The target is a flavin reductase-like domain-containing protein from Alphaproteobacteria.

Target sequence: MLQKQEYDVLHDTVSTFDERQVADALKTAMRQLASGVAVISTDQGGAWHGMTATSVISLSMDPPSVLVCINRTATIHGPLMEAGAFCINFLSGTQEEVCTVFSSKSRRGERFADGLWKVGPSHLPYHPLAVANIFCAVDQVHEYGTHSVVLSRVRHVTEGMSEKRSPMIYLDGRFIQP

Starting antibody Fv, with heavy chain (HC) and light chain (LC) each numbered sequentially: VH: QVQLQQSGAELVRPGTSVKISCKASGYDFSFFAMGWVKQRPGHGLEWIGDIVPFNDYTNYNEKFKGKATLTADTSSSTAYMQLSSLTSEDSAVYFCATNIDDDDYWGQGTTLTVSS VL: DIQMTQSSSSFSVSLGDRTTITCKASEDIKNKLAWFQQKPGNAPRLLISGATVLGTGVPSRFSGSGSGKDYTLSITSLQTEDVATYYCQQDYSRPLTFGGGTKLEIK

Structure prediction before any mutation:
């Protein structure tokens, strides 16, 4: 008895919410979740691709796995799926230039041109000055809304050669140093 | 749901300055460069420059150095372009645009008329 | 600066026809090419990024191809809402540059 009535009341309440208002509230709330900043990198056919990301989540340690969300409009999406592999480069607080380049449409030709990107496992480009480099093999891909949810097995992890191991942190619309 | 809302049309005299605003919503404003584009009939589309709001790193098309000044206010999620020493050549529609996950989002445009 | 050339300033085409619009860069832009659609009174709308990747909500009758310096936008089964001016843009190096535009009209 009580569960059905409770569901009906809750269902009516949810149906009156404006999805745009909920989305705005969610974005505001999510600004309070501190995130590391990463560059996701991949190699497909000898061409290097990358994008900035703050949506990297450790999924499990058995098996060692991560989850990333990639918009299907991102030009890395196709190459990453075809390669079946990618590297997550967690940026250090000293890598503001790397973040700036990957955040700028006008600098697409400069993204891998700092002379420091190296070829790692599975031919994946990685940045040795990152706090950490996580080498992933795509395991499962699920479509949701505008994004692909990519579940991946971690094959190898390196600690970067950054002189300063403090991560680049994004919080409340700003980059901060811990 | 990404939206870029620009300030309204401007009618101004030669030799003055104007500041056009672009208010962003629906995404992490600080994280993505905001670009500015000029459009005149017969001259096509011209990229003026861009700014990365989290560190104010700016790039200008050489043609617009000294003419345009780009700024960003992360607390209000608003980008600005100031145009100085206006001439009739500055009469145009000006757009702001940002690129998120390789998709473009454009403001509605701001018409600037420079008339004596 | 990288110059972008669209050789045709306008085409007249019939509804339902296939048409192509070409764009040539003055140097290799490594597929860093976008296509835009613009209707009078509106901002440009992204159709294609990275030479081949469709933007959000873009109908599949649009496609992009090419490499190096030479790029093509194809529209199959032309619809009335496709009447517009089409611009290419390179986003390989600063400054970003646009082609001169190609206007599609209905016969």
């Amino acid at each position: 008895m009580l569960q059905k009535q409770e569901y009906d009341v809750l269902h009516d309440t949810v149906s009156t919410f404006d999805e745009r208002q909920v989305a705005d509230a969610l974005k505001t709330a999510m600004r309070q979740l501190a995130s590391g900043v990463a560059v996701i990198s991949t190699d497909q056919g000898g061409a290097w691709h990358g994008m900035t990301a703050t949506s990297v989540i450790s999924l499990s340690m058995d098996p060692p796995s991560v989850l990333v969300c990639i918009n299907r409009t991102a030009t890395i999406h196709g190459p990453l799926m075809e390669a079946g592999a990618f590297c997550i480069n967690f940026l250090s607080g000293t890598q503001e230039e790397v973040c700036t380049v990957f955040s700028s449409k006008s600098r697409r030709g400069e993204r891998f041109a700092d002379g420091l990107w190296k070829v790692g496992p599975s031919h994946l480009p990685y940045h040795p000055l990152a706090v950490a480099n996580i080498f992933c093999a795509v395991d499962q891909v699920h479509e949701y809304g505008t994004h692909s949810v990519v579940l991946s097995r971690v094959r190898h992890v390196t600690e970067g050669m950054s002189e300063k191991r403090s991560p680049m942190i994004y919080l409340d619309g700003r980059f901060i140093q811990p | 749901q990404v939206q870029l809302q620009q300030s309204g049309a401007e009618l101004v005299r030669p030799g003055t300055s104007v500041k056009i605003s672009c208010k962003a919503s629906g995404y992490d404003f600080s994280f993505f460069a905001m670009g500015w584009v000029k459009q005149r009939p017969g001259h096509g589309l011209e990229w003026i420059g861009d700014i990365v709001p989290f560190n104010d790193y700016t790039n200008y098309n050489e043609k617009f150095k000294g003419k345009a000044t780009l700024t960003a206010d992360t607390s209000s999620s608003t980008a600005y372009m100031q145009l100085s020493s206006l001439t009739s050549e500055d009469s145009a529609v000006y757009f702001c645009a940002t690129n998120i996950d390789d998709d473009d989002y454009w403001g509605q445009g701001t018409t600037l008329t420079v008339s004596s | 600066d990288i110059q972008m050339t669209q050789s045709s300033s306008s085409f007249s085409v019939s509804l339902g026809d296939r048409t192509t619009i070409t764009c040539k860069a003055s140097e290799d832009i490594k597929n860093k090419l976008a296509w835009f659609q613009q209707k009078p009174g509106n901002a440009p709308r992204l159709l294609i990024s990275g030479a081949t990747v469709l933007g959000t909500g873009v109908p599949s009758r649009f496609s992009g191809s090419g490499s190096g310096k030479d790029y093509t936008l194809s529209i199959t089964s032309l619809q009335t809402e496709d009447v517009a001016t089409y611009y290419c843009q390179q986003d390989y190096s600063r400054p970003l540059t646009f082609g001169g535009g190609t206007k599609l009209e209905i016969k």

However plausible they seem, all structures and binding effects here are predictions, not measurements.

## Variant 1: HC D50R

HC D50, in CDR-H2, hydrogen-bonds to S106 in a target loop. (Residues without an HC or LC label belong to the target.) Due to HC D50R, the predicted interaction is severely undermined, and the starting design remains the current lead.

The variant has no reliable binding mode. Arginine probably suits this position poorly because it replaces a short hydrogen-bond acceptor with a long cation, beside a loop that already carries K105 and R107.

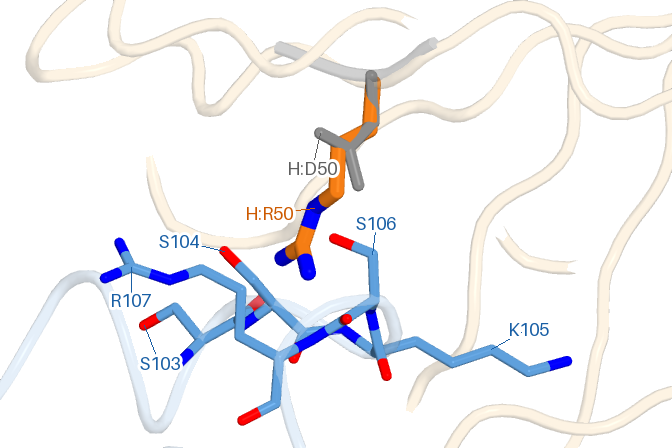
HC D50R, overlaid on the lead's pose near target S103 to R107, with the old side chain gray, the new one orange and target residues blue. In every panel, a dashed line is a polar contact in that particular model; the text counts only contacts that most of the models share.

## Variant 2: HC F54N and LC Q89Y

HC F54, in CDR-H2, rests against C99, T100 and F175, while LC Q89, in CDR-L3, hydrogen-bonds to K105. Here is what HC F54N and LC Q89Y do to this binder: they sharply lower its predicted affinity.

No dependable pose emerges. Asparagine offers much less nonpolar surface than phenylalanine, and tyrosine may crowd the lysine. Either could account for the loss.

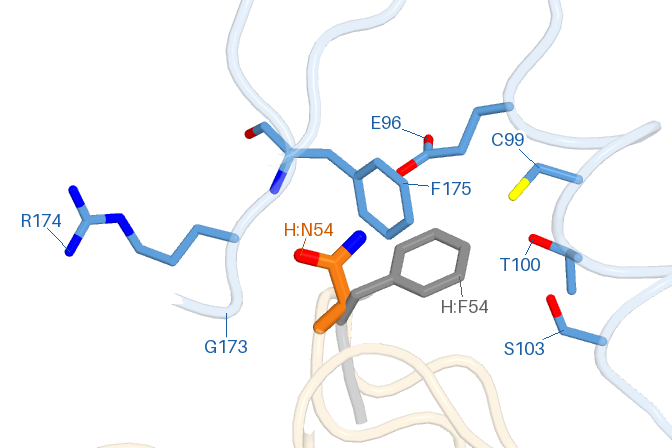
HC F54N, overlaid on the lead's pose near target E96, C99, T100 and F175.

## Variant 3: HC N99Y

HC N99, in CDR-H3, lies against K105 and hydrogen-bonds to R108. Against the current lead, HC N99Y is predicted to make a far poorer binder.

The tyrosine gives up the R108 bond but contacts S104 and K105, hydrogen-bonding to their backbone and to R111. Elsewhere, HC D28 gains a salt bridge with R31, and HC F31 reaches C99. These contacts do not explain the decline, though the ring may be hard to accommodate so close to the loop.

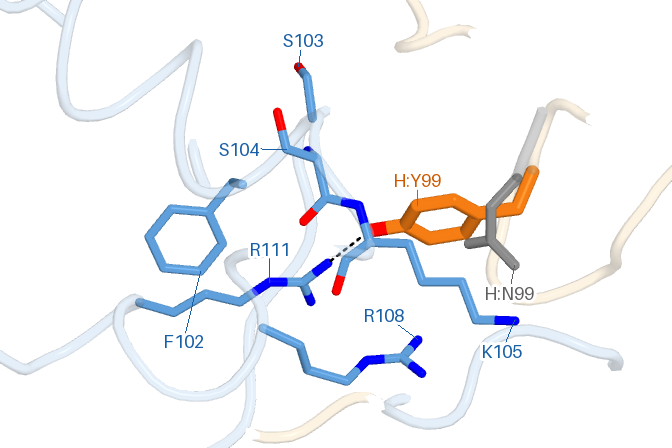
HC N99Y with target S104, K105, R108 and R111.

## Variant 4: HC D101G and LC D91L

HC D101, in CDR-H3, hydrogen-bonds to N71 and uses its backbone to bond with T73 and A74. LC D91, in CDR-L3, touches K105 and forms a salt bridge with R108. With the current lead as the baseline, HC D101G with LC D91L lowers predicted affinity.

The binder moves, with HC F54 now meeting A137, and neither new residue holds a lasting contact. Glycine may loosen CDR-H3 and leucine cannot pair with arginine, but their effects cannot be separated.

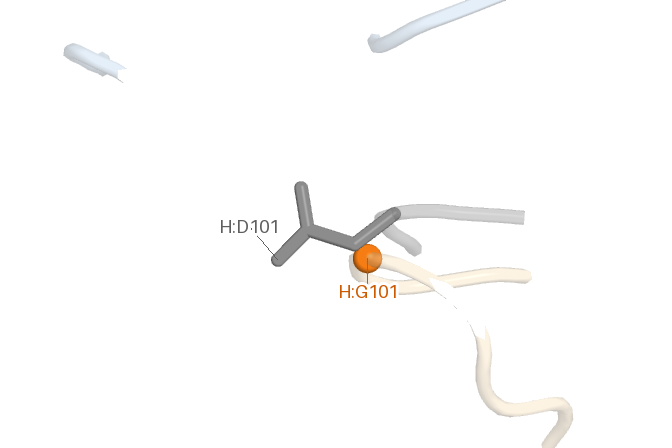
HC D101G, with the lead overlaid on the variant's pose and no target residue near enough to draw.

## Variant 5: HC A33W and LC R94G

HC A33, in CDR-H1, makes a backbone-to-backbone hydrogen bond with S103 and nestles against S104. LC R94, in CDR-L3, runs along S106 and the like-charged R107 and forms a salt bridge with E110. For this binder, HC A33W with LC R94G is expected to hinder binding greatly.

The complex cannot be modelled with confidence. Tryptophan plausibly lacks room where the two backbones meet, while glycine removes the side chain that reaches E110.

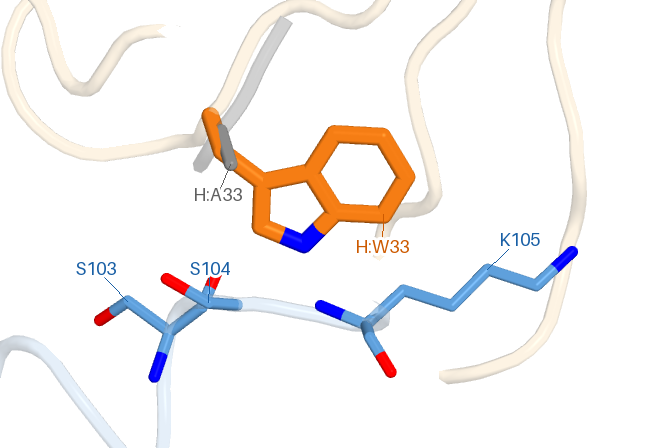
HC A33W, overlaid on the lead's pose beside target S103, S104 and K105.

## Variant 6: HC D28V and HC F31Y

Both positions lie in CDR-H1. HC D28 touches Y170, and HC F31 sits among V37, T52, T54, Y170 and F175, with its backbone bonded to S103. Due to HC D28V and HC F31Y, the modelled interaction is weakened.

The valine still touches Y170. The tyrosine keeps V37, T52 and T54 and bonds to the A53 backbone, but loses Y170, F175 and the S103 bond. The cost could come from this altered seating or from removing the acidic group of HC D28.

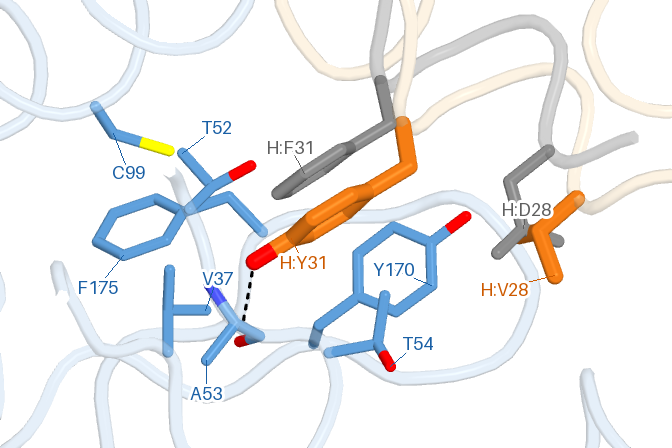
HC F31Y and HC D28V with target V37, T52, A53, T54 and Y170.

## Variant 7: HC N59S and LC Y92T

HC N59, in CDR-H2, only grazes S106 and R107. LC Y92, in CDR-L3, lies against G109, and their backbones share a hydrogen bond. HC N59S and LC Y92T together leave predicted affinity about unchanged, and the lead is retained.

The pose changes, and neither new residue keeps a consistent contact. The original side chains may contribute little, although the altered pose makes that inference uncertain.

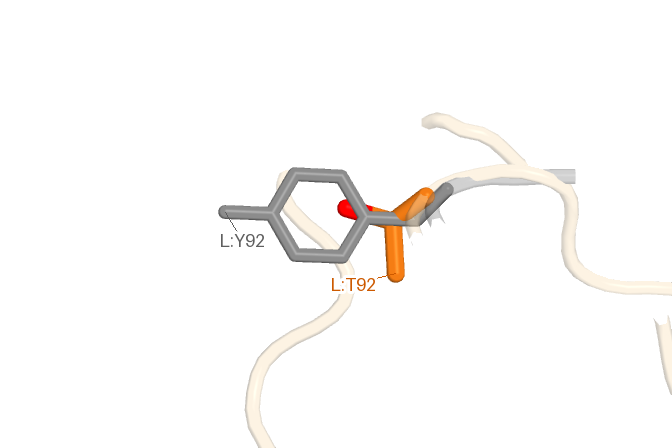
LC Y92T, with the lead overlaid on the variant's pose and no target residue within drawing range.

## Variant 8: HC N55P

HC N55, in CDR-H2, contacts E96 and hydrogen-bonds to T100 on a target helix. Against the current lead, HC N55P is predicted to give a poorer binder.

The antibody relocates: the proline brushes A83 and S122, HC F31 meets H156, and HC F54 meets S122 and A137. Proline has no hydrogen-bonding side chain and restricts the backbone, so it probably disrupts the fit of CDR-H2 to the helix.

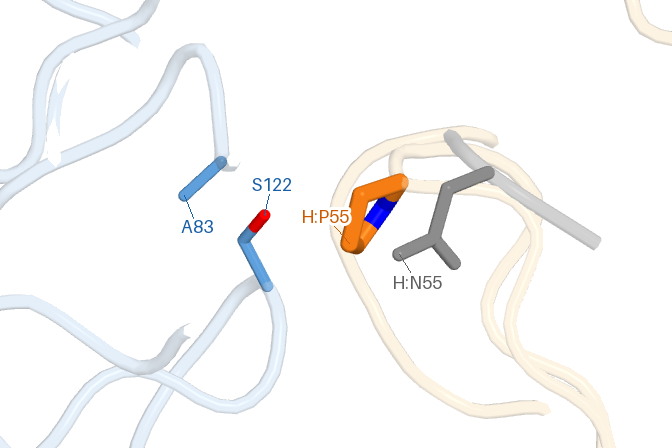
HC N55P near target A83 and S122, with the lead overlaid on the variant's pose.

## Variant 9: LC G55K and LC R94I

LC G55, in CDR-L2, has no persistent target contact, whereas LC R94 lines S106 and R107 and pairs with E110. With the current lead as the baseline, LC G55K with LC R94I greatly lowers predicted affinity.

No trustworthy pose is found. As in variant 5, the partner for E110 is gone, which suggests that this salt bridge matters. Both variants carry a second mutation, however, and replacing a glycine could itself distort CDR-L2.

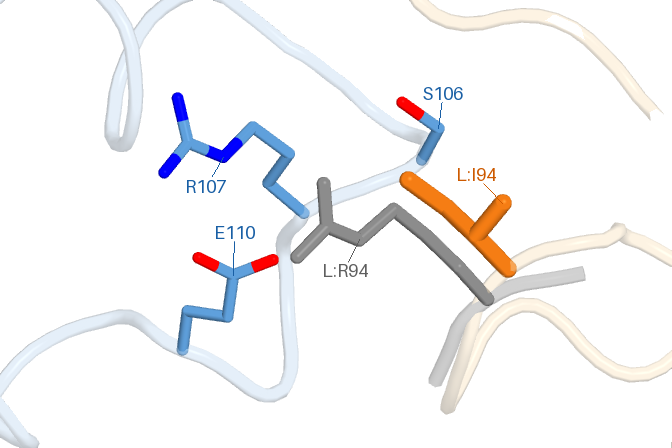
LC R94I with target S106, R107 and E110.

## Variant 10: HC F31Q

The ring of HC F31 occupies the largely nonpolar patch formed by V37, T52, T54, Y170 and F175. For this binder, HC F31Q is predicted to hinder binding severely.

The variant settles into no convincing pose. This single mutation points to the ring as an anchor, since a flexible, polar glutamine is unlikely to cover the same surface.

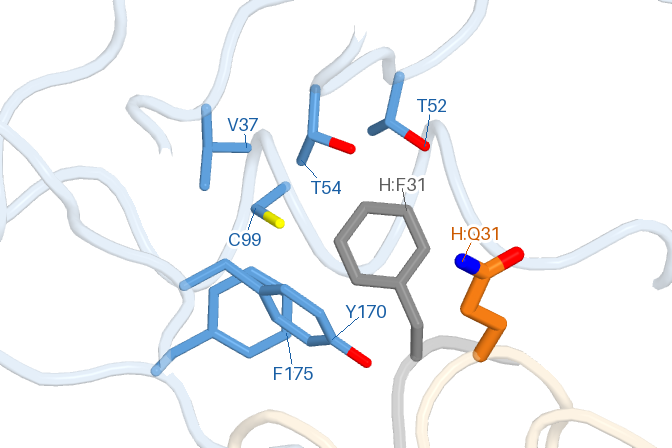
HC F31Q with target V37, T52, T54, C99, Y170 and F175.

## Variant 11: HC S30Y and HC D102K

HC S30, in CDR-H1, hydrogen-bonds to the G173 backbone. HC D102, in CDR-H3, contacts A74, hydrogen-bonds to T75 and forms a salt bridge with R108. Due to HC S30Y and HC D102K, the predicted interaction is undermined.

The binder shifts toward G84, H123 and L124, with the tyrosine against R155 and the lysine making no stable contact. Repulsion from R108 or crowding at G173 could each disfavor the original pose.

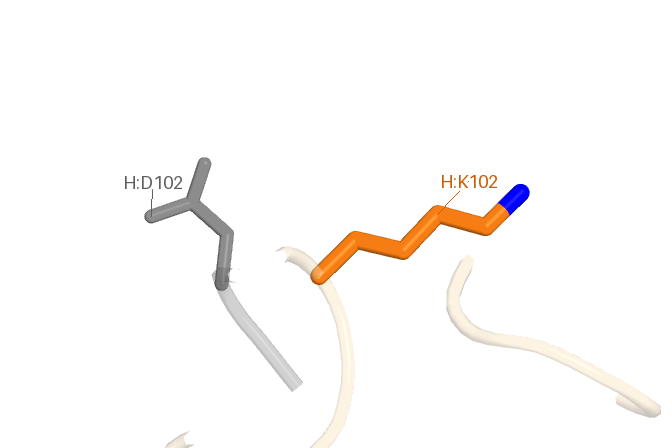
HC D102K, with the lead overlaid on the variant's pose and no target residue close enough to show.

## Variant 12: HC N99W and LC S49L

HC N99 contacts K105 and R108, and the framework residue LC S49 just skims T75. Here is what HC N99W and LC S49L do to this binder: they lower its computed affinity steeply.

The pose cannot be resolved with any certainty. Together with variant 3, this suggests that large aromatics fit badly at HC 99, although the leucine may contribute.

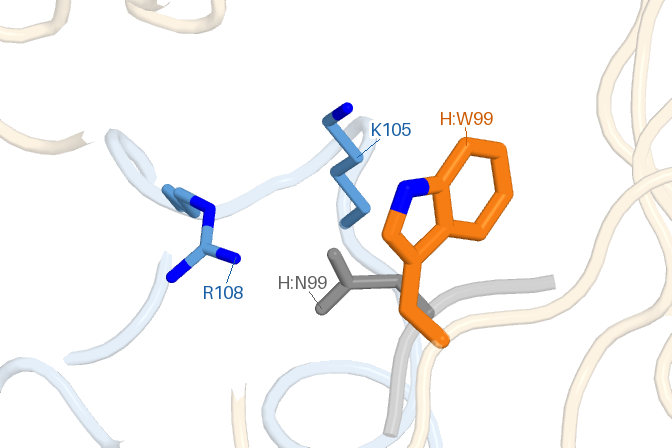
HC N99W, overlaid on the lead's pose beside target K105 and R108.

## Variant 13: HC D102W

HC D102 links the target's A74 and T75 with R108. Against the current lead, HC D102W is predicted to bind about equally well, and it is not carried forward.

The tryptophan lies against K118, P128 and M161 in a different pose, where HC F31 meets L124. New nonpolar contacts may offset the lost polar ones. The tie therefore does not show that the original site tolerates losing the aspartate.

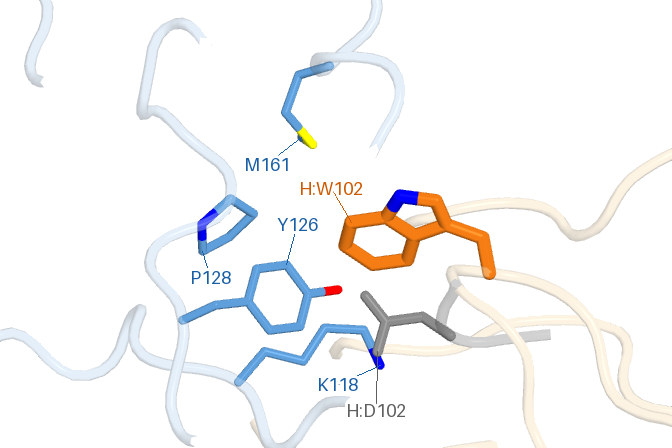
HC D102W with target K118, Y126, P128 and M161, the lead being overlaid on the variant's pose.

## Variant 14: HC A33S

HC A33 sits against S104, with its backbone bonded to that of S103. With the current lead as the baseline, HC A33S raises predicted affinity, and this variant becomes the lead.

The serine keeps the S103 bond, though the S104 contact fades. HC N55 gains a hydrogen bond to E96, HC D28 pairs with R31, and HC F31 reaches C99. The last two also appear in variant 3, so they cannot guarantee an improvement. Serine is probably small enough to fit while subtly reseating nearby loops, but its hydroxyl has no evident target partner.

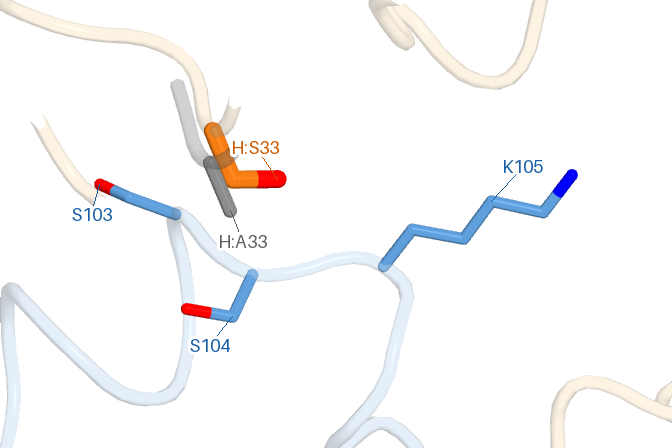
HC A33S with target S103, S104 and K105.

## Variant 15: HC F31Y and LC Y92A

In the current lead, HC F31 contacts V37, T52, T54, C99 and Y170, and its backbone bonds to S103 and Y170. LC Y92 contacts G109 and bonds to its backbone. For this binder, HC F31Y with LC Y92A is predicted to help binding, and both mutations join HC A33S in the lead.

The tyrosine hydrogen-bonds to T52 and keeps its C99 and Y170 contacts and the S103 bond, while leaving V37 and T54. The alanine only grazes G109, which LC K32 now contacts, and HC S33 meets S104. A ring with a polar tip plausibly suits this patch. Yet HC F31Y also appears in the poorer variant 6, alongside HC D28V and without HC A33S, so any benefit may depend on context. Neither mutation can take sole credit.

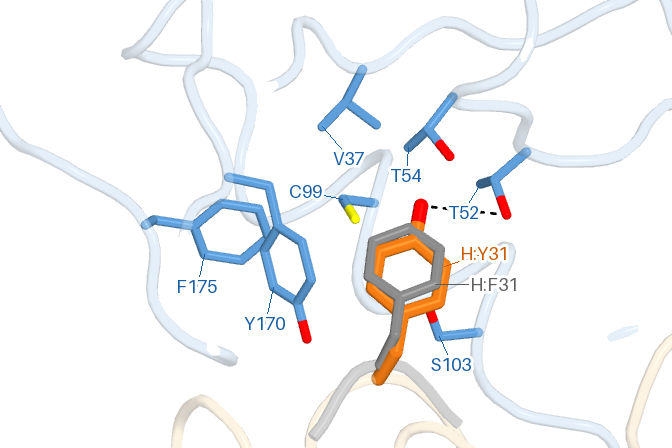
HC F31Y with target V37, T52, T54, C99, S103, Y170 and F175.

## What the target wants

The best design overall carries HC A33S, HC F31Y and LC Y92A. It is predicted to bind far better than the starting antibody, through a confidently modelled interface.

Final sequence: VH: QVQLQQSGAELVRPGTSVKISCKASGYDFSYFSMGWVKQRPGHGLEWIGDIVPFNDYTNYNEKFKGKATLTADTSSSTAYMQLSSLTSEDSAVYFCATNIDDDDYWGQGTTLTVSS VL: DIQMTQSSSSFSVSLGDRTTITCKASEDIKNKLAWFQQKPGNAPRLLISGATVLGTGVPSRFSGSGSGKDYTLSITSLQTEDVATYYCQQDASRPLTFGGGTKLEIK

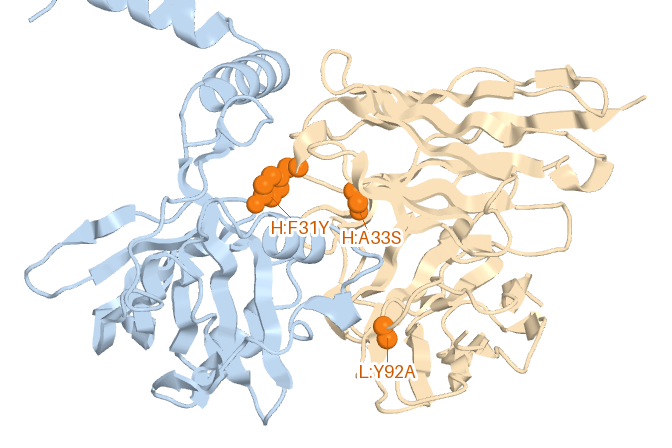
The final complex, with the target pale blue, the binder pale orange and the side chains that differ from the start as orange spheres.

The predictions favor an aromatic ring at HC 31, against T52, C99 and Y170, and a small residue at HC 33, preferably serine, where the backbone meets S103. Along the target helix bearing E96 and T100, they favor retaining the HC F54 ring and the hydrogen bonds of HC N55.

The basic loop from K105 to R108 appears to want acidic and compact polar partners: HC D50 for S106, HC D104, HC N99 and LC Q89 for K105, and HC D102 and LC D91 for R108. HC D101 holds the loop from N71 to A74, while LC R94 pairs with E110 and HC D28 with R31. Much of this support comes from paired mutations or modelled contacts alone. LC 92 seems not to need a ring.

The predictions disfavor arginine at HC 50, glutamine at HC 31, proline at HC 55 and large aromatics at HC 99. Less certainly, they argue against bulk at HC 33, against removing LC R94 and against stripping the aspartates that hold CDR-H3 and CDR-L3 at this site.